The binder, a nanobody, covered a largely helical patch of a bacterial EthD family reductase. Alanines and a glycine left much of this surface low and nonpolar, with a glutamate near one end, and a loop methionine and a strand isoleucine alongside.

Target sequence: MVVVSVFYPISGSTFFDMNYYLTSHVPLVQRLLEPMGLRQTTVLRGTASGSGGPPDYYLIADLFFDDAETMGAALAAHGPETQADIAQFTDSAPIIQISEVIDL

Starting nanobody: QVQLQESGGGLVQPGGSLRLSCAASGFTEGVPGDSWVRQAPGEGREWVSTINYRSGKPYYADSVEGRFTIARDNVKNTLYLLMDSLKSDDTAVYYCARMVLDRETGFIQYWGQGTQVTVSS

This is the structural model for those sequences.
């Protein structure tokens, strides 16, 4: 299982519209990518840094796919549309990491 | 840098066939996949088909499945779309596209110039 993690940094950003993100952006992502094998979406809202100060990220979104082949096809088909929608809710420049799930 | 050039569009009657080609240049290793996207006059872009670059597994929009076939020649670095049983609703400019994952910006999509397909009775 592979994960696409999208991190939205607070540093260098002036806004993040959480309502649009939850009510418009996430549904768009799910509608476009679920037919292409998106298995699960998890959103982690930042509440604090580990050092006790404010969080480094507004949120982290994790998109789960069965394998890299399925993920690659989904992103190639619909990635640009989902990325273009980001400007509707934030001026944060997302950081994207692709990871493999390691079962413990 | 990736560069893409489409060809093979034209005028065809309903029920007819066309084969589109997309010549690609530039680095291709690690590329997630190549796609065909179309845009009818006055409409937004509509995803048509994607082929996984490494496995060659094809994916199709419901509107074209069973009628269109995507293929890729890795030796010639050329993407194809075989369109059969064309309908007037298939009239559009067809673009090939290649997605590249960029560390800093996420996804960069490269587009060709497009080729016109017109299906007219």
């Amino acid at each position: 299982m592979v994960v696409v993690s999208v991190f939205y940094p607070i540093s260098g950003s002036t806004f993040f519209d959480m309502n649009y993100y939850l009510t418009s952006h996430v549904p768009l992502v799910q509608r476009l990518l679920e037919p292409m094998g998106l298995r699960q979406t998890t959103v982690l809202r930042g509440t604090a840094s580990g050092s006790g100060g404010p969080p480094d990220y507004y949120l982290i979104a994790d998109l789960f796919f069965d394998d890299a082949e399925t993920m690659g096809a989904a992103l190639a088909a619909h990635g640009p549309e989902t990325q273009a929608d980001i400007a509707q809710f934030t001026d944060s420049a997302p950081i994207i990491q692709i990871s493999e799930v390691i079962d413990l | 840098q990736v560069q893409l050039q489409e060809s093979g569009g034209g005028l065809v009657q309903p029920g007819g066939s066309l084969r589109l080609s997309c010549a690609a240049s530039g680095f291709t290793e690690g590329v997630p996949g190549d796609s065909w996207v179309r845009q009818a006059p006055g409409e937004g872009r509509e995803w048509v088909s994607t082929i996984n670059y490494r496995s060659g597994k094809p994916y199709y929009a419901d509107s074209v499945e069973g009628r269109f076939t995507i293929a890729r020649d890795n030796v010639k670095n050329t993407l194809y779309l075989l369109m059969d049983s064309l309908k007037s609703d298939d009239t559009a400019v067809y673009y090939c596209a290649r997605m590249v994952l960029d560390r800093e910006t996420g996804f960069i999509q490269y587009w060709g110039q497009g080729t016109q397909v017109t299906v007219s009775s």

All structures and outcomes were computed, so statements about binding describe predicted interface quality and were not tested by experiment. Numbering is sequential along each chain, not an antibody scheme. Each design was made by editing the baseline, the best binder so far, which at first was the starting nanobody.

Y59N replaced a CDR2 tyrosine that lay against target Met36 and Ala73. The design was predicted to bind worse and could not be placed reliably on the target. Asparagine was probably too short and polar to cover these nonpolar side chains as the ring had.

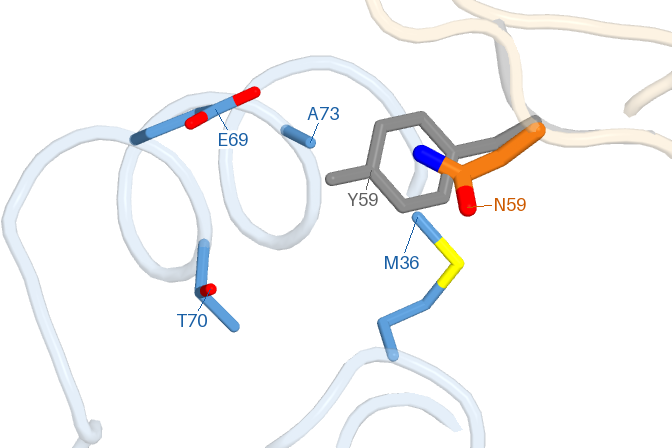
Y59N overlaid on the baseline pose, with the old side chain gray, the new one orange, and target Met36, Glu69, Thr70 and Ala73 blue. Dashes in these pictures mark polar contacts in a single prediction; some don't hold up in repeat predictions, and the text doesn't count them.

P32T, G106Y and F107H were combined. Binder Pro32 had rested on target Gly72, Gly106 had grazed target Ile96, and Phe107 had touched target Leu75 and Ile96, with a backbone hydrogen bond to Gln83. Predicted binding was worse, and the pose was uncertain. A polar histidine may have suited the aliphatic patch poorly, although no edit was isolated.

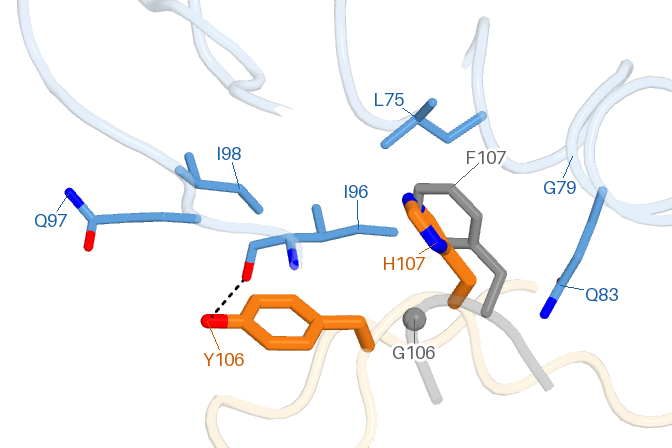
F107H and G106Y near target Leu75, Gln83 and Ile96.

N52R, Y59L and G106L altered binder Asn52, which touched target Glu69 and hydrogen-bonded to its backbone, along with Tyr59 on target Met36 and Ala73 and Gly106 near target Ile96. This design was also predicted to bind worse. No dependable pose emerged, but loss of the Tyr59 ring was one plausible cause.

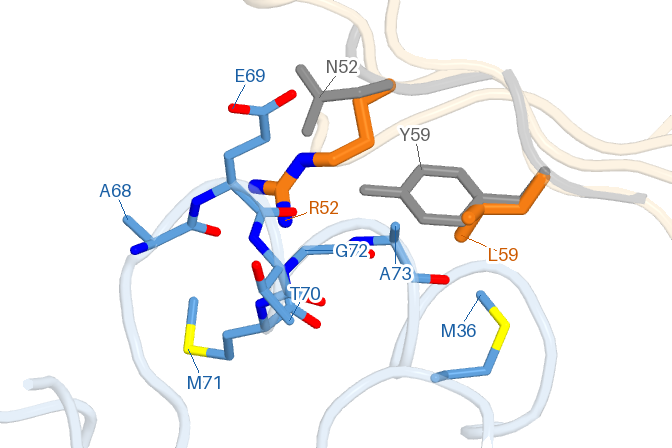
N52R and Y59L overlaid on the baseline pose, near target Met36, Glu69 and Ala73.

T50N changed a CDR2 threonine in contact with target Ala77. The prediction was for worse binding, without a settled placement. Threonine's methyl group may have matched the alanine better than an amide could.

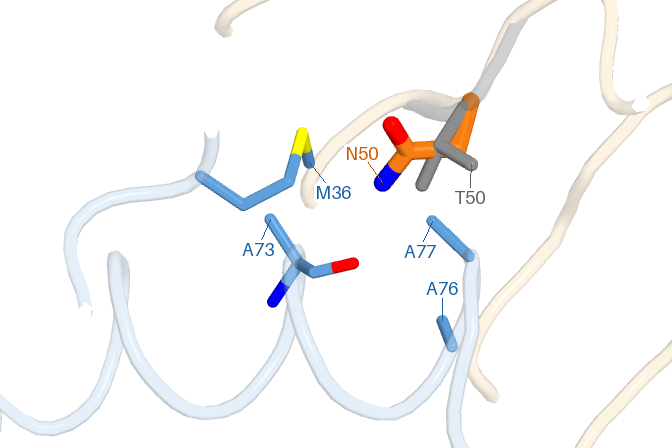
T50N on the baseline pose, beside target Ala73, Ala76 and Ala77.

K57E, L101S and F107Y came together. Binder Lys57 had no consistent partner, Leu101 brushed target Ile98, and Phe107 lay on target Leu75 and Ile96. The combination was predicted to bind worse, and its contacts were unresolved. Two hydroxyls beside a nonpolar patch may have been costly, though the charge reversal could also have mattered.

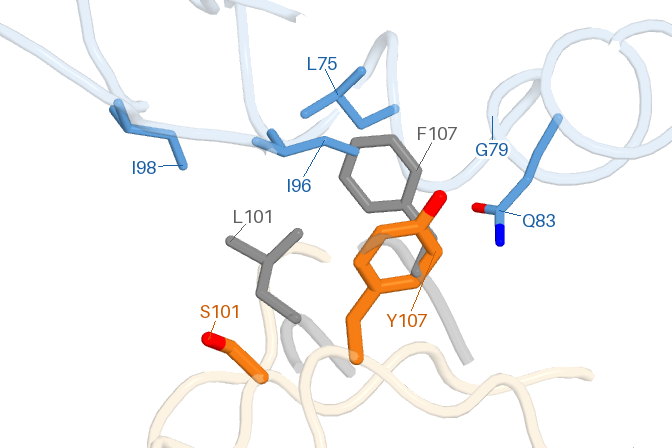
F107Y and L101S on the baseline pose, near target Leu75, Ile96 and Ile98.

S35Y and Y59V replaced binder Ser35, which hydrogen-bonded to the backbone of target Ala76, and the ring over target Met36 and Ala73. Modelled binding was worse, with no clear pose. Crowding at binder position 35 and lost coverage at 59 were both possible explanations.

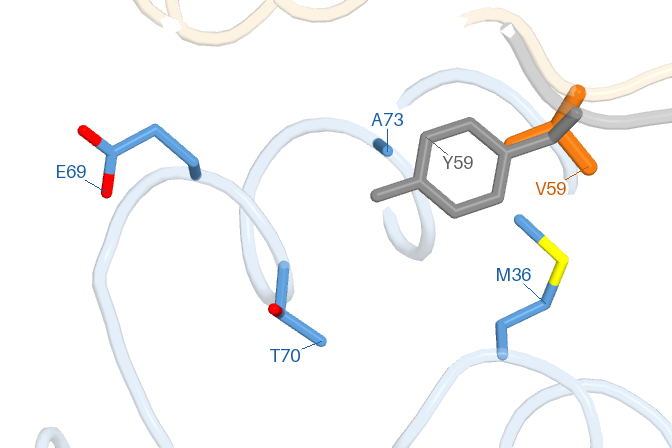
Y59V beside target Met36 and Ala73.

G33A added a methyl group to a CDR1 glycine that only skimmed target Ala76. The design was predicted to bind better and became the baseline. Binder Ala33 and Thr50 both gained contact with target Ala73, while binder Ser35 lost its hydrogen bond and Gln109 left target Pro80. The methyl probably filled a small gap against the helix, and may also have stiffened the loop.

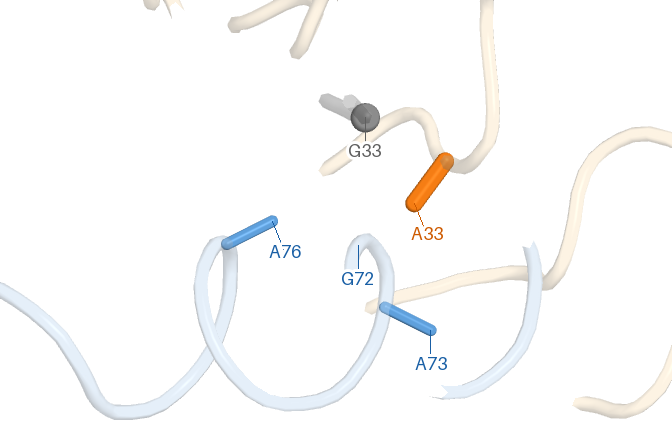
G33A facing target Gly72, Ala73 and Ala76.

S35N and L101Y enlarged two lightly engaged binder residues, Ser35 near target Ala76 and Leu101 near target Met71 and Ile98. Relative to the new baseline, predicted binding was worse. The pose was unreliable, so a poor fit of larger polar groups at either site remained a conjecture.

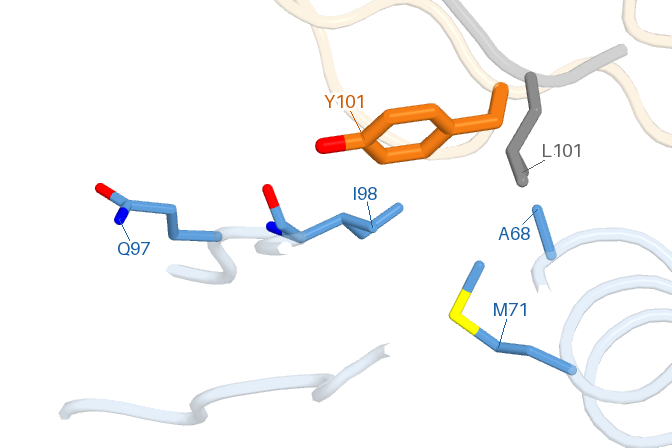
L101Y on the baseline pose, near target Met71 and Ile98.

R54W and Y59S changed two CDR2 residues. Arg54 had lain against target Glu69, forming a salt bridge and a backbone hydrogen bond, and Tyr59 had covered target Met36. The pair was predicted to bind far worse and gave no trustworthy placement. Removing a charge pair and the Tyr59 ring together probably left the loop poorly anchored.

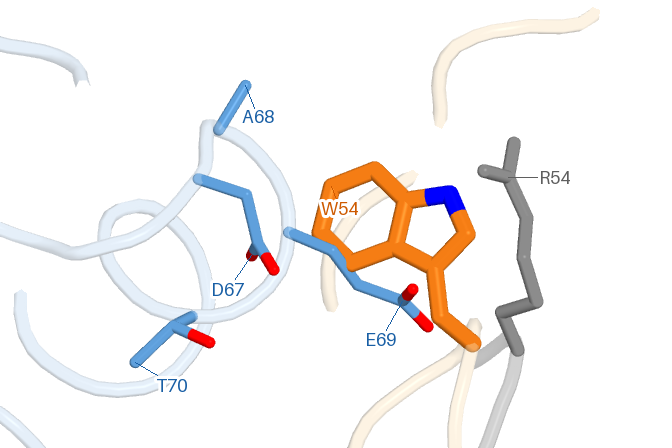
R54W on the baseline pose, near target Asp67, Glu69 and Thr70.

N52R and F107L replaced binder Asn52, on target Glu69, and Phe107, on target Leu75 and Ile98. Predicted binding was far better, and both edits were carried forward. Binder Arg52 stretched along target Glu69, Thr70 and Ala73, making a salt bridge to Glu69 and a hydrogen bond to Thr70. Binder Leu107 kept the ring's partners and added target Met71, while Gln109 reached target Ala76. Charge pairing, a closer aliphatic fit, or both could explain the gain. The earlier result with N52R may therefore have reflected its companion edits or its different baseline.

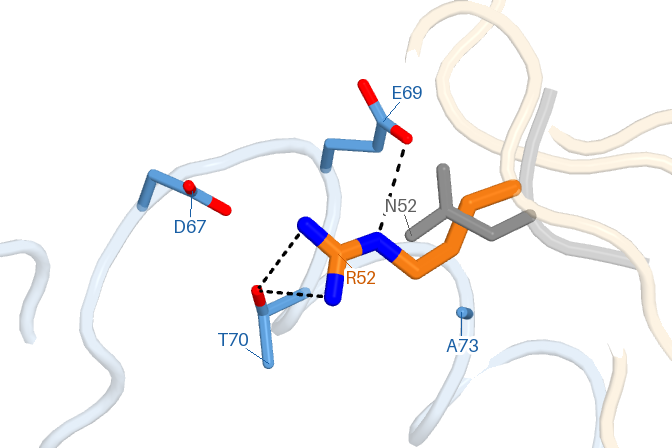
N52R alongside target Glu69, Thr70 and Ala73.

S55Y replaced a CDR2 serine that hydrogen-bonded to target Glu69 through both backbone and side chain. This edit alone made predicted binding far worse and left the pose undetermined. Tyrosine likely held its hydroxyl too far out to replace serine's, and its ring may have crowded the turn.

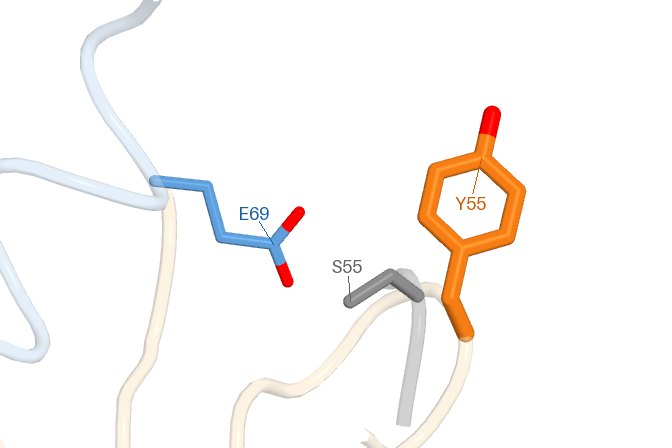
S55Y next to target Glu69.

A33L and Q109Y enlarged binder Ala33, on target Ala73, and Gln109, on target Ala76. The design was predicted to bind far worse, with no stable placement. Either larger side chain may have held the binder away from the helix.

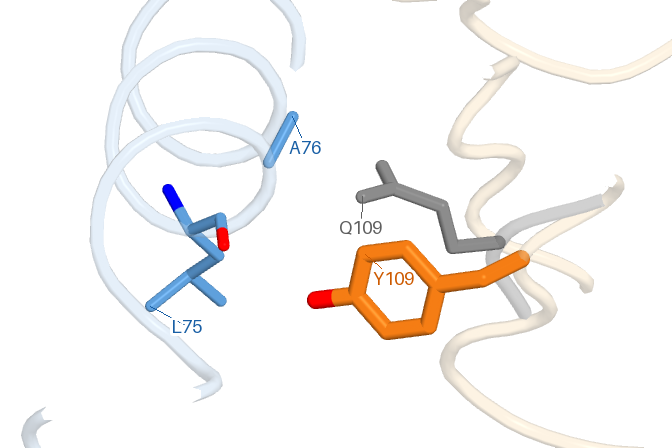
Q109Y on the baseline pose, near target Leu75 and Ala76.

P32L, A33V and R52L were made together. Binder Pro32 had touched target Gly72, Ala33 had touched target Ala73, and Arg52 had spanned target Glu69, Thr70 and Ala73. The design was predicted to bind far better and became the baseline. Binder Leu32 reached target Ala68, Val33 covered target Gly72 and Ala73, and Leu52 rested on target Glu69 without arginine's polar bonds. Binder Arg54, Tyr59 and Leu101 gained packing on target Glu69, Ala73 and Ile98, respectively. Meanwhile, binder Ser55 lost its side-chain hydrogen bond, Leu107 left target Leu75, and Gln109 left target Ala76. A closer nonpolar fit apparently outweighed these losses, although no single edit could be credited.

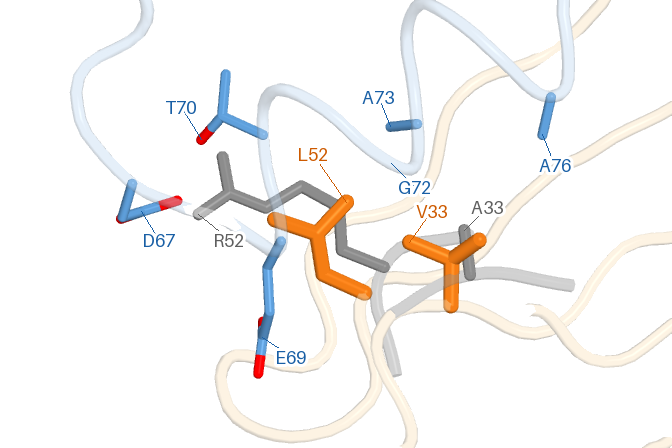
R52L and A33V against target Glu69, Gly72 and Ala73.

Y59D put a carboxylate in place of the binder ring on target Met36 and Ala73. Far worse binding was predicted. Binder Asp59 hardly reached target Met36, although Leu32 gained contact with target Glu69. As with Y59N, a short polar side chain seemed unable to cover this nonpolar spot.

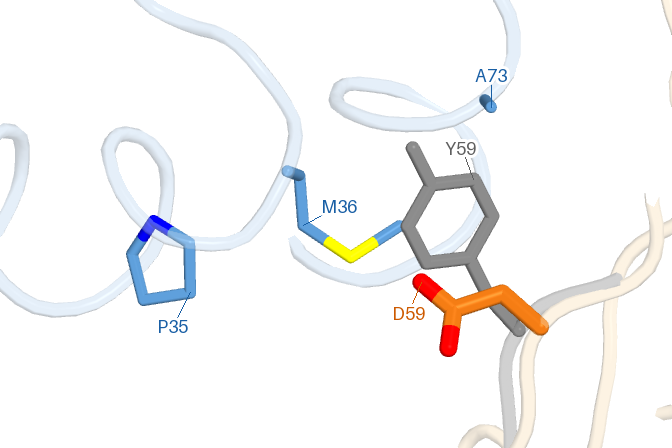
Y59D near target Pro35, Met36 and Ala73.

L32N, Y53K and M99E changed binder Leu32, on target Ala68, Tyr53, which grazed target Glu69, and Met99, which lay across target Gly72, Leu75 and Ala76. This design was predicted to bind far worse. Binder Asn32 hydrogen-bonded to the backbone of target Ala68, and the backbone of Lys53 to target Glu69, but Glu99 retained only target Gly72. The new bonds probably did not repay the lost packing and the cost of a charge against a nonpolar surface.

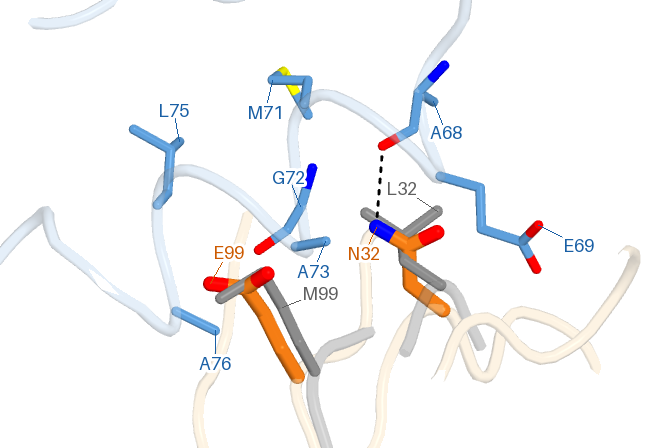
M99E and L32N beside target Ala68, Gly72, Leu75 and Ala76.

L32T and L101D replaced the binder leucines on target Ala68 and Ile98, respectively. Binding was again predicted to be far worse, and the complex was poorly defined. Both edits shortened a hydrophobic side chain and made it more polar, which likely weakened those contacts.

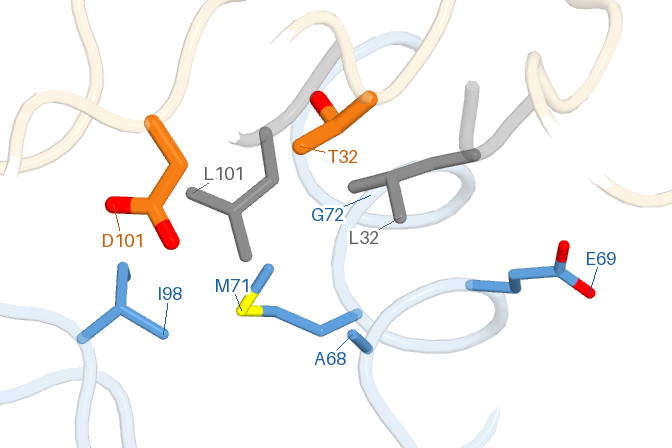
L32T and L101D near target Ala68, Met71 and Ile98.

M99V, L101F and L107V reshaped CDR3, where Met99 covered target Gly72, Leu75 and Ala76 and both leucines met target Ile98. The design was predicted to bind far worse. Binder Phe101 still lay on target Ile98, but Val99 only brushed target Ala76, and Val107 scarcely reached target Met71 and Ile98. The valines appeared too short, suggesting that reach mattered as well as hydrophobicity.

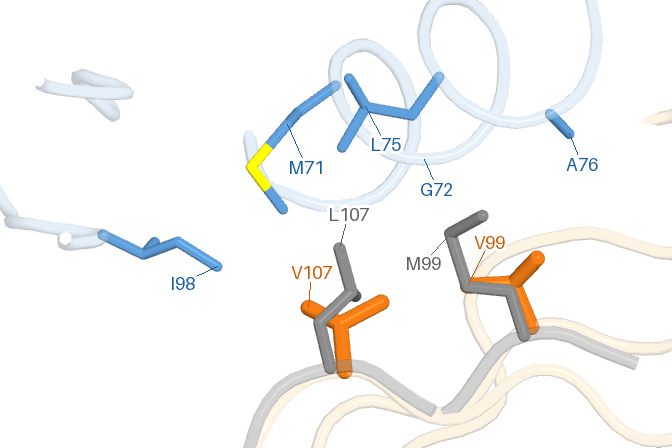
M99V and L107V near target Met71, Leu75, Ala76 and Ile98.

The best design overall arose from the P32L, A33V and R52L combination. It differed from the start by P32L, G33V, N52L and F107L, had a confidently modelled interface, and was predicted to bind far better than the starting nanobody.

Its sequence: QVQLQESGGGLVQPGGSLRLSCAASGFTEGVLVDSWVRQAPGEGREWVSTILYRSGKPYYADSVEGRFTIARDNVKNTLYLLMDSLKSDDTAVYYCARMVLDRETGLIQYWGQGTQVTVSS

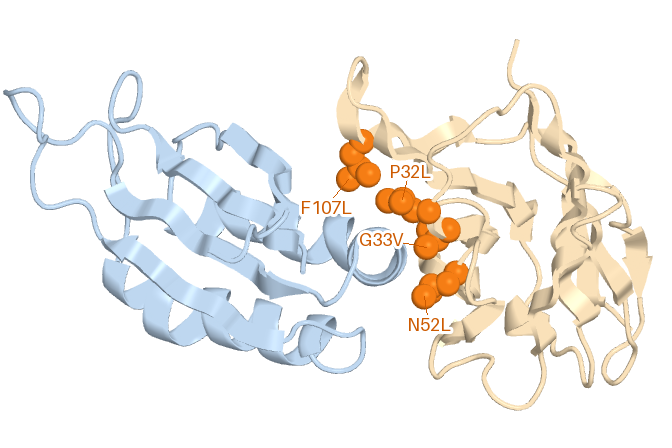
The whole final complex, with the target pale blue, the binder pale orange, and side chains that differ from the start as orange spheres.

Overall, the predictions favored nonpolar side chains sized to this shallow surface. On the binder, these were Leu32 over target Ala68, a compact Val33 over target Gly72 and Ala73, a long Met99 across target Gly72, Leu75 and Ala76, and Leu101 and Leu107 against target Ile98. Binder Tyr59 covered target Met36 and Ala73, supported by Thr50 and the unedited framework Trp47. Target Glu69 was held by binder Leu52 and by backbone hydrogen bonds from Arg54 and Ser55, with no need for a salt bridge from position 52.

Single edits argued most directly against short polar residues at binder position 59, asparagine at 50 and a bulky ring at 55. With less certainty, the combined edits disfavored polar or charged residues at 32, 99, 101 and 107, shortening to valine at 99 and 107, larger residues at 35 and 109, and growth beyond valine at 33.